Mutating an antibody Fv against a TonB C-terminal domain-containing protein

The target is a TonB C-terminal domain-containing protein from Myxococcota, possibly one domain of it: MPSPKIALALGVLLSALASADASRAAAQEDGGFDRSAASSALSSVDLAKCKNPKAARGEGHVLVRFAPSGSASEAVVDKGPMVGTPVAKCIAGQYKKAKVPAFKGQPVQVGKTFHFD

The starting Fv, numbered sequentially along each of its VH and VL chains: VH: DVQLQESGPSLVKPSQTLSLTCSVTGDSIDDLPWSWIRKFPGNRLEYMGYVYNPYFLHYNPSLKSRISITRDTSKNQYYLDLNSVTTEDTATYYCANGVGYYWGQGTLVTVSA VL: DIVLTQSPATLSVTPGNSVSLSCRASQSVDSFRHWYQQKSHESPRLLIKFRSELASGIPSRFSGSGSGTDFTLSINSVETEDFGMYFCQQDQGDDETFGGGTKLEIK

Computed backbone of the complex, before any changes:
């Protein structure tokens, strides 16, 4: 396991490198929720399994709810041309695989803008 | 065909809570964003917020201390509660889905003593 | 808070002429921007969604364009049924906002 000092340094560095990402999470007091780790985890989600010639395409937005365990307990596609179509559920399902370090307190909601081809 | 219809009081007194219902027919309200929008005298539109499910809500930041949007999937209805109203909350209130593919016909709510 | 400023406030046009309605955003907006029409005593009607996609049932004389902070709704060969209010809207930020509207009226 990486030490807390090494993990913290990596988190800060990754946060600085991702500063241009428009998908920043809404700020909340959350007992140690790692927003850099969340941004990285959501950026790493692979949507290839959801590709379908008939599916709506373009820019979308997903909301992800992280439980204190660090697991994404709920996700929905709330904006974009995929909303209200079957592919939106597939996309949300991929985002539910995201994980962050466990934290204390209430669940935390994070948003992410994504491109879907 | 999907239809949305607003219902509730047309007159509310200052400091009370404005409560409206949107009844939806022709589609289920599960797993979709369902919105409230209002139009003030003078034609200004304001997006108020939406409900997706019990875990995901979005409220206009200017209203977030006073607004509640909830749903009842067994009745296929969603609701607006706006607390502590003033005469500045006089508007036509619309329910709508998605980016506004379907709109209700709107209901005028007047806030006056 | 992303402010949308529409211009002109009123646009008078003779049927058959073409017009452009402007919407300027206080911050860059990409794909989550839309245009609505509202006639007297009617609910708003979606015209353009997601930058430039024509909504179902909307005539091809309507089109949306622009990028960054400047967006345009174009109406080629205005018809008498087109007169009314036009609103731009964005839902990219943490809040959704509408422009103040442009009234399109007969000259």
């Amino acid at each position: 396991m990486p030490s807390p000092k090494i993990a913290l340094a990596l988190g800060v560095l990754l946060s600085a490198l991702a500063s241009a990402d428009a998908s920043r999470a809404a700020a909340q007091e959350d007992g140690g929720f790692d927003r850099s780790a969340a941004s990285s985890a959501l950026s790493s989600v692979d949507l290839a399994k959801c590709k379908n010639p008939k599916a709506a395409r373009g820019e979308g937005h997903v909301l992800v709810r992280f439980a204190p365990s660090g697991s994404a307990s709920e996700a929905v596609v709330d904006k974009g041309p995929m909303v209200g179509t079957p592919v939106a559920k597939c996309i949300a399902g991929q985002y539910k695989k995201a994980k962050v370090p466990a934290f204390k307190g209430q669940p935390v909601q994070v948003g992410k803008t994504f491109h879907f081809d | 065909d999907v239809q949305l219809q607003e219902s509730g009081p047309s007159l509310v007194k200052p400091s009370q809570t404005l409560s409206l219902t949107c009844s939806v027919t022709g589609d289920s309200i599960d797993d979709l964003p369902w919105s409230w929008i209002r139009k003030f005298p003078g034609n200004r539109l304001e997006y108020m917020g939406y409900v997706y499910n019990p875990y995901f809500l979005h409220y206009n930041p200017s209203l977030k201390s006073r607004i509640s949007i909830t749903r009842d999937t067994s009745k296929n209805q969603y609701y607006l509660d706006l607390n502590s109203v003033t005469t500045e909350d006089t508007a036509t209130y619309y329910c709508a889905n998605g980016v506004g593919y379907y709109w209700g016909q709107g209901t005028l709510v007047t806030v006056s003593a | 808070d992303i402010v949308l400023t529409q211009s002109p406030a009123t646009l008078s046009v003779t049927p058959g002429n073409s017009v452009s309605l402007s919407c300027r955003a206080s911050q860059s907006v990409d794909s989550f921007r839309h245009w609505y029409q509202q006639k007297s005593h009617e609910s708003p009607r979606l015209l353009i969604k997601f930058r430039s996609e024509l909504a179902s049932g909307i005539p091809s004389r309507f089109s949306g364009s622009g990028s960054g902070t400047d967006f345009t709704l174009s109406i080629n060969s205005v018809e008498t049924e087109d007169f009314g209010m036009y609103f731009c809207q964005q839902d990219q930020g943490d809040d959704e906002t509408f422009g103040g509207g442009t009234k399109l009226e007969i000259k």

All structures and changes in binding here come from prediction, not measurement.

Q: In round 1, can the variant with VH Y52E and L57I, both in CDR-H2, out-bind the starting baseline?

A: No, it is predicted to fall far short. VH Tyr52 lies against target Val76 and Asp78 and hydrogen-bonds to the Val77 backbone, while VH Leu57 makes no lasting contact. The variant cannot be placed reliably, so its contacts are unknown. Trading a ring for an acid beside target Asp78 is the likelier problem, though neither mutation is tested alone.

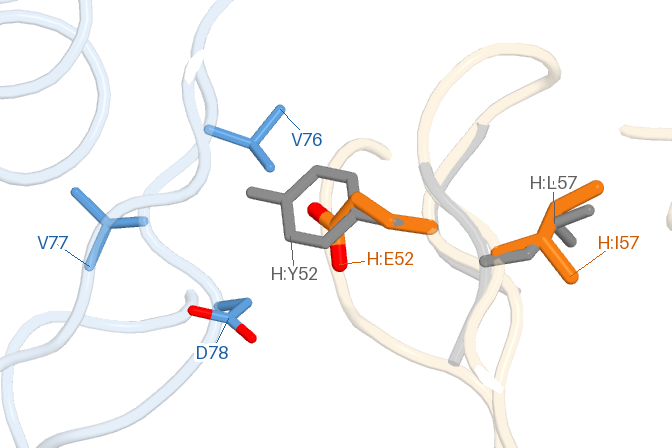
VH Y52E and L57I overlaid on the baseline pose near target Val76, Val77 and Asp78, with old side chains gray, new ones orange and target residues blue. Here and below, any dashes link polar atoms that lie close in one sampled model; the description keeps to bonds found in a majority of the models.

Q: Is the variant with VH Y55R in CDR-H2 and VL Q92R in CDR-L3 a weaker or stronger partner for the target?

A: Stronger, the prediction says, and both mutations enter the baseline. VH Tyr55 rests on target Arg65 and Glu74, and the arginine keeps the Arg65 contact. VL residue 92 only grazes target Lys79 either way. Elsewhere, VL Ser31 trades packing for a hydrogen bond with target Glu59, VL Phe32 reaches target Thr113, and VL Asp91 settles against target Lys79. A positive charge near target Glu74 may help, but the credit belongs to the pair.

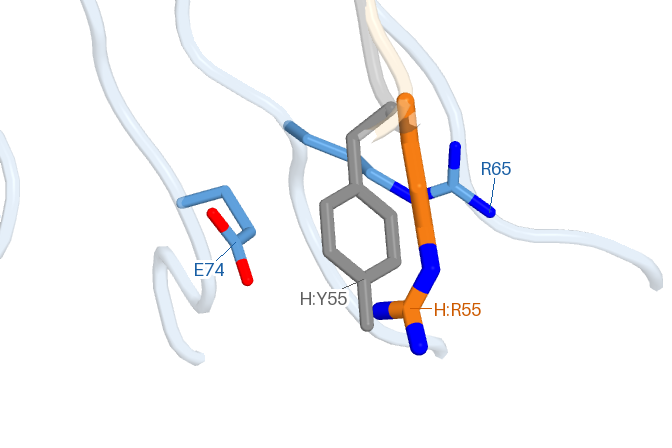
VH Y55R beside target Arg65 and Glu74.

Q: I'm curious: does VL D94L, in CDR-L3, leave the target bound more firmly than the baseline does?

A: No, less firmly in the model, so it is dropped. VL Asp94 skims target His61, Leu63 and Lys79. Leucine presses against that histidine and forms a backbone hydrogen bond to the lysine, so the contacts do not explain the loss. Perhaps a short acidic side chain suits the surroundings of target Lys79 better than a hydrophobic one.

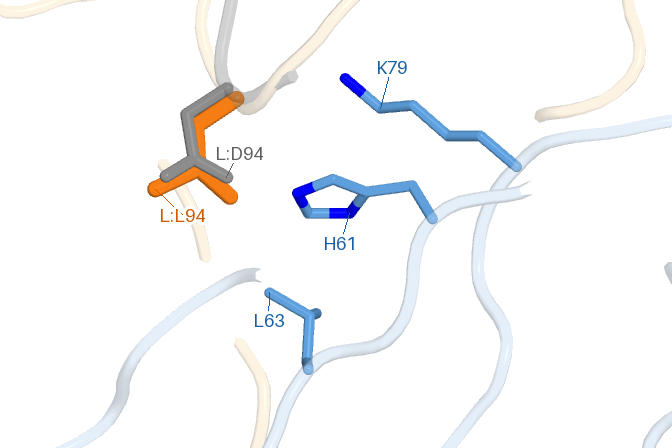
VL D94L with target His61, Leu63 and Lys79.

Q: Can VH Y52F, combined with VL D30S in CDR-L1, out-bind the baseline?

A: No, its predicted binding falls far short. VH Phe52 keeps the contact with target Val76 and adds Asp78, but has no hydroxyl to offer this polar strand edge. VL Ser30 removes a negative charge close to target Glu59, along with most of the contact there. VL Asp91 swaps its backbone hydrogen bond to target Lys79 for a salt bridge, and VL Phe32 leaves target Thr113 for His61. Either mutation could be responsible, and neither is kept.

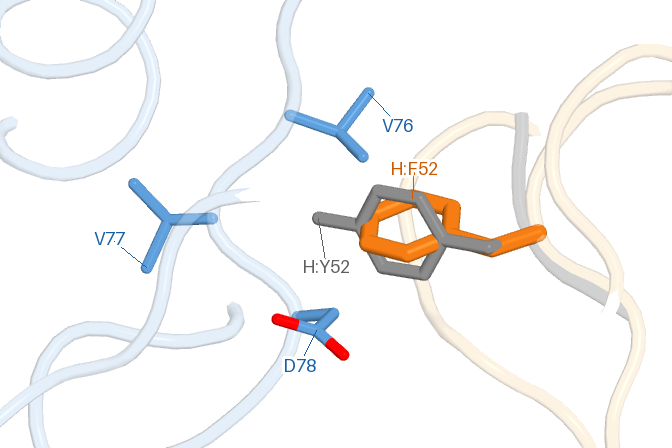
VH Y52F near target Val76, Val77 and Asp78, with the old binder overlaid on the new pose.

Q: Do VH R55L and VL D91F, the latter in CDR-L3, make a weaker or stronger partner?

A: Weaker, by prediction, and the baseline stands. VH Leu55 touches target Glu74 as well as Arg65, and VL Phe91 preserves the aspartate's packing and backbone hydrogen bond with target Lys79. However, VL Glu96 loses its salt bridge to that lysine, and VH Tyr50 stops leaning on target Asp78. Both mutations put hydrophobic groups against charged residues, which is probably a poor match.

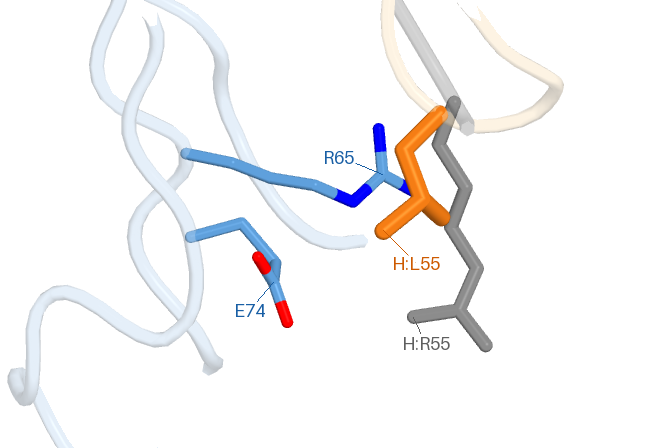
VH R55L beside target Arg65 and Glu74.

Q: I would appreciate your insight on VH F56W in CDR-H2 with VL F32S in CDR-L1. Is the target held more firmly than by the baseline?

A: No, far less firmly, as computed, and both are discarded. VH Phe56 covers a broad target patch that includes Leu63, Arg65, Glu74, Val76 and Gln109. VL Phe32 lies across target Glu59, Gly60, Lys79 and Thr113. No trustworthy pose emerges for the variant. Tryptophan may fit the first patch badly, serine may leave the second uncovered, or both.

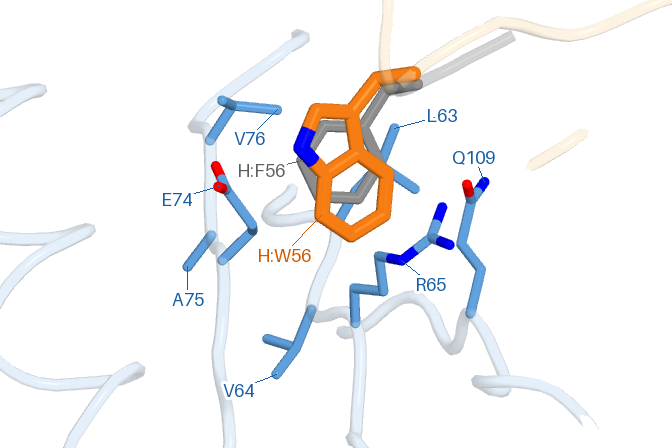
VH F56W overlaid on the baseline pose among target Leu63, Arg65, Glu74, Val76 and Gln109.

Q: In round 7, can VH R55D alone out-bind the baseline?

A: No, it falls short in the prediction, and arginine stays. Packing against target Arg65 gives way to a backbone hydrogen bond, and VL Glu96 no longer nestles against target Lys79. An acid might seem a natural partner for target Arg65, but Glu74 is also close. The result suggests that this spot prefers a long, positive side chain to a short, negative one.

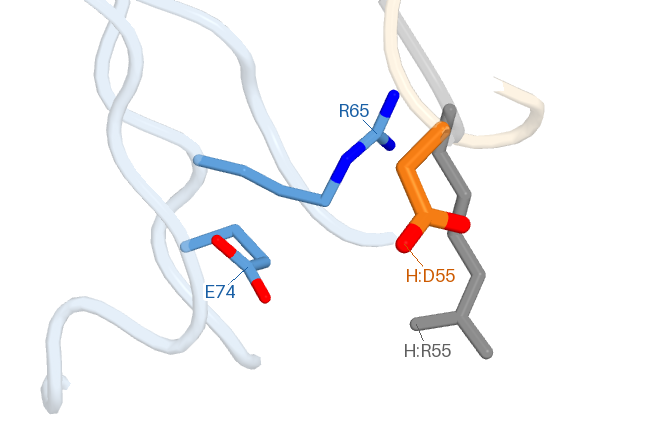
VH R55D beside target Arg65 and Glu74.

Q: Is the variant with VH F56L and VL D30L a weaker or stronger partner?

A: Much weaker, it appears from the model, so the baseline holds. The mutations replace the ring over target Leu63 and Val76 and the acid against target Glu59, and the complex no longer has a dependable predicted arrangement. Branched leucine may cover the broad patch poorly, but its effect cannot be separated from that of VL Leu30.

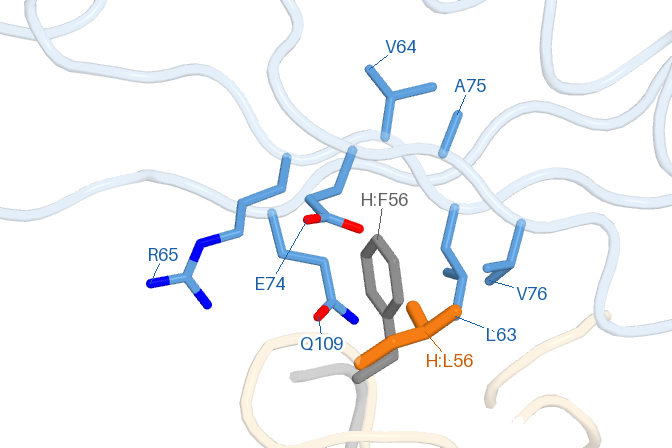
VH F56L overlaid on the baseline pose among target Leu63, Arg65, Glu74, Val76 and Gln109.

Q: I wonder about VH L57T on its own. Does it leave the target more firmly bound?

A: Yes, more firmly by prediction, and it joins the baseline. Leucine and threonine both just brush target Gln109, so the contacts offer no clear explanation. A smaller, polar side chain may simply sit more comfortably at this edge of the interface.

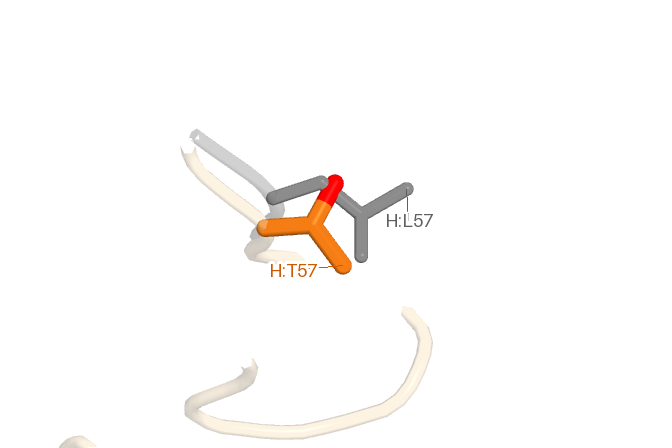
VH L57T, with no target residue near enough to draw.

Q: Can the CDR-L3 variant with VL G93Q and D94E out-bind the baseline?

A: No, it is expected to fall far short and is set aside. VL Gln93 keeps glycine's backbone hydrogen bond to target Lys79 and adds contact with His61. VL Glu94, like the aspartate, touches the target only lightly, and VL Phe32 loses target Thr113. Glycine allows backbone shapes that other residues resist, so the loop may be strained, although the longer acid could also contribute.

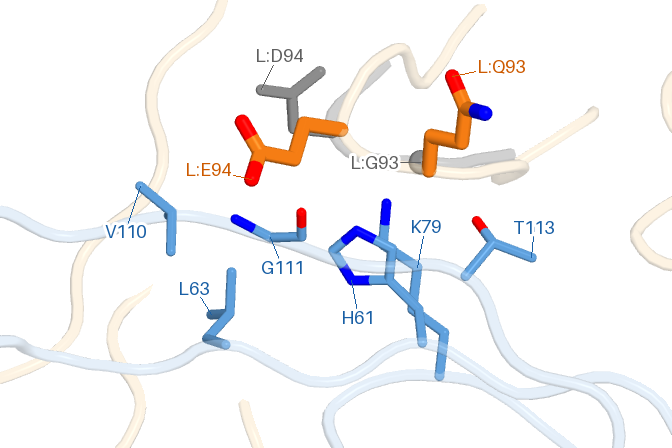
VL G93Q and D94E with target His61, Leu63, Lys79, Gly111 and Thr113.

Q: Does VH F56Y, with VL D95E in CDR-L3, give a weaker or stronger partner?

A: Far weaker, the computation indicates, and neither is retained. VH Tyr56 hydrogen-bonds to the backbone of target Arg65 and Glu74 but gives up phenylalanine's packing against Arg65 and Ala75. VL Glu95 loses the aspartate's faint contact with target Lys79. Accommodating a hydroxyl may cost more than its hydrogen bonds return, though this round does not isolate it.

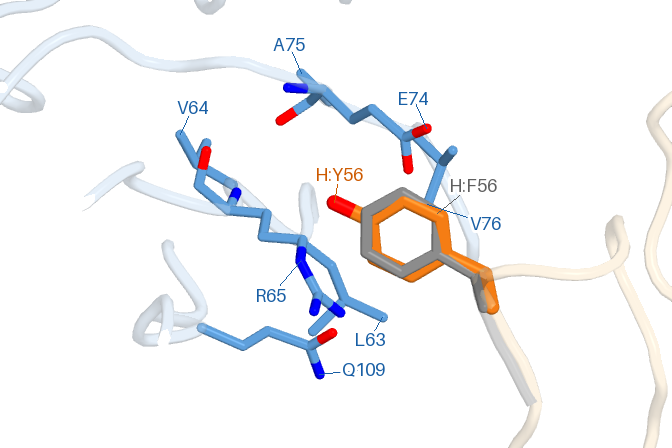
VH F56Y among target Leu63, Arg65, Glu74, Ala75 and Val76, with the old binder overlaid on the new pose.

Q: I'm curious about VH G98K, in CDR-H3. Does it hold the target more firmly than the baseline does?

A: No, less firmly in the prediction, so glycine remains. VH Gly98 has no stable contact, and lysine only just reaches target Asp78 and Lys79. VH Asn53 gains a hydrogen bond to target Glu74, but target Lys79 loses its hydrogen bond with the VL Gly93 backbone and its packing with VL Asp91 and Glu96. The added bulk and positive charge plausibly disturb the site that holds the target's lysine.

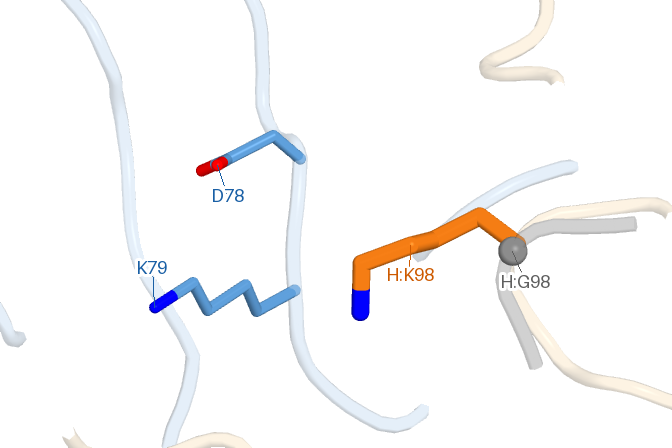
VH G98K near target Asp78 and Lys79.

Q: In round 13, can VH F56M, with VL E96S in CDR-L3, out-bind the baseline?

A: Yes, it is predicted to, and both mutations are carried forward. VH Met56 covers target Leu63, Arg65, Glu74, Val76 and Gln109, giving up only Ala75. VL Ser96 loses glutamate's salt bridge and packing with target Lys79, but new backbone hydrogen bonds link VL Gly93 to target His61 and VL Asp94 to target Lys79. Flexible methionine may mould to its patch, and serine may let CDR-L3 settle closer. Their separate shares are unknown.

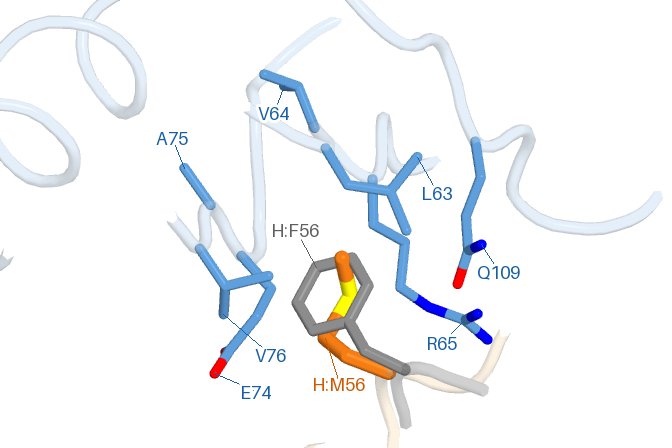
VH F56M among target Leu63, Arg65, Glu74, Val76 and Gln109.

Q: Is the variant with VH L32F in CDR-H1 and VL E53S in CDR-L2 a weaker or stronger partner?

A: Weaker, as modelled, and the baseline is unchanged. VH Phe32 lies against target Val83 and Gly84, which leucine only grazes, and VL residue 53 has no regular contact in either form. VL Arg92 gains a hydrogen bond to target Thr113, but VL Gly93 and Asp94 lose theirs to target His61, and VL Asp94 also loses its bond to target Lys79. Those losses may outweigh the added contacts.

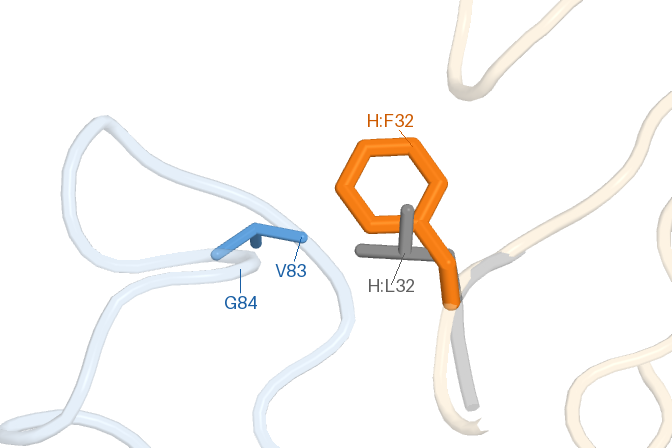
VH L32F beside target Val83 and Gly84.

Q: I would value your view on VH P54E, in CDR-H2, together with VH G98K. Is the target bound more firmly?

A: No, less firmly by computation, and both are dropped. VH residue 54 engages the target neither before nor after. VH Lys98, unlike glycine, rests on target Asp78 and hydrogen-bonds to its backbone. Yet VH Pro33 loses contact with that aspartate, and VL Gly93 loses its bond to target His61. As in round 12, lysine seems to unsettle nearby contacts, though removing proline could also loosen CDR-H2.

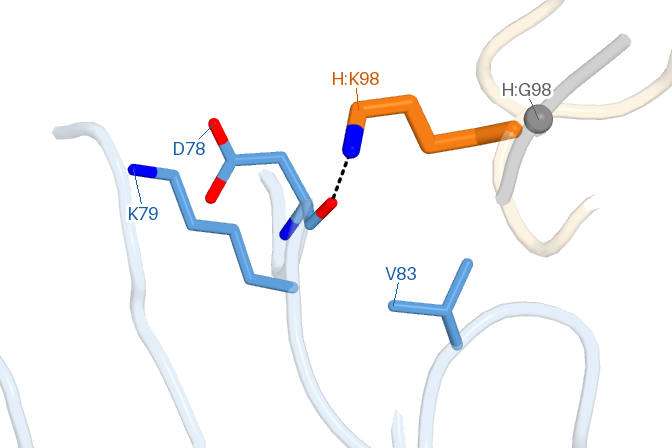
VH G98K with target Asp78, Lys79 and Val83.

Q: Can the CDR-H1 variant with VH D31K and L32S out-bind the baseline?

A: No, it roughly ties in the prediction, so the baseline is kept. VH residue 31 makes no persistent contact with either charge, and VH Ser32 skims target Val83 and Gly84 as leucine does. Packing shifts elsewhere, including gains at target Val76, bring no net benefit. These two side chains appear to contribute little here.

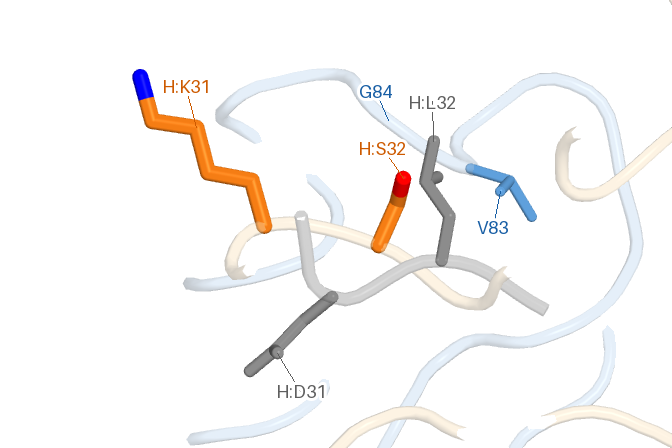
VH L32S and D31K with target Val83 and Gly84.

Q: Do VH R55N and VL D94S make a weaker or stronger partner?

A: Weaker, according to the model, and neither is adopted. In this baseline, VH Arg55 forms a salt bridge with target Glu74 and a backbone hydrogen bond to Arg65, whereas asparagine merely rests against Arg65. VL Ser94 keeps the backbone bond to target Lys79 but loses aspartate's hydrogen bond to His61, and VL Gly93 also loses its bond to that histidine. Each mutation removes a polar interaction, so both may contribute.

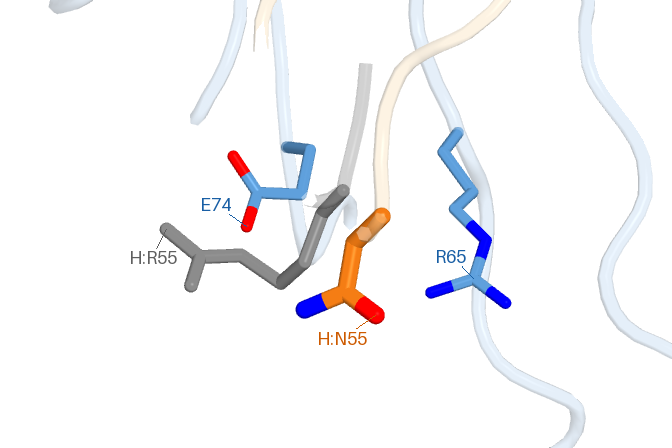
VH R55N beside target Arg65 and Glu74.

The best design is the baseline from round 13, carrying VH Y55R, F56M and L57T with VL Q92R and E96S. It is predicted to bind far better than the start, and its interface is modelled with confidence.

Its sequence: VH: DVQLQESGPSLVKPSQTLSLTCSVTGDSIDDLPWSWIRKFPGNRLEYMGYVYNPRMTHYNPSLKSRISITRDTSKNQYYLDLNSVTTEDTATYYCANGVGYYWGQGTLVTVSA VL: DIVLTQSPATLSVTPGNSVSLSCRASQSVDSFRHWYQQKSHESPRLLIKFRSELASGIPSRFSGSGSGTDFTLSINSVETEDFGMYFCQQDRGDDSTFGGGTKLEIK

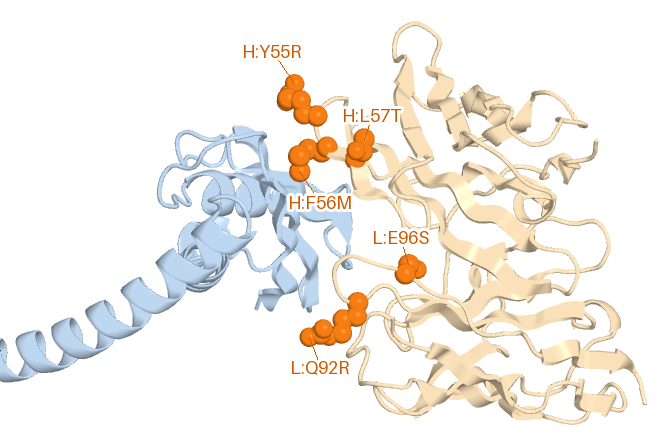
The whole final complex, with the target pale blue, the binder pale orange and side chains that differ from the start as orange spheres.

The predictions favor a binder that lays CDR-H2 across the target's strands. VH position 56 needs a nonpolar side chain that fits the patch around target Leu63 and Val76. Methionine or phenylalanine serves, while variants with tryptophan, leucine or tyrosine fare far worse, each alongside a second mutation. Arginine is preferred at VH 55, near target Glu74, and threonine over leucine at VH 57. VH Tyr50 and Tyr52 meet target Asp78 and Val76 and appear worth keeping.

On the VL side, the predictions favor a small, polar CDR-L3 tip, with VL Gly93 and Asp94 hydrogen-bonding to target His61 and Lys79. The rings of VL Phe32 and Phe50 cover the target surface around Gly60, Lys79 and Pro81, while VL Ser31 and Arg51 provide polar partners for target Glu59. They disfavor lysine at VH 98, an aspartate at VH 55, larger side chains at the CDR-L3 tip, and extra peripheral contact gained at the expense of the hydrogen bonds to target His61 and Lys79.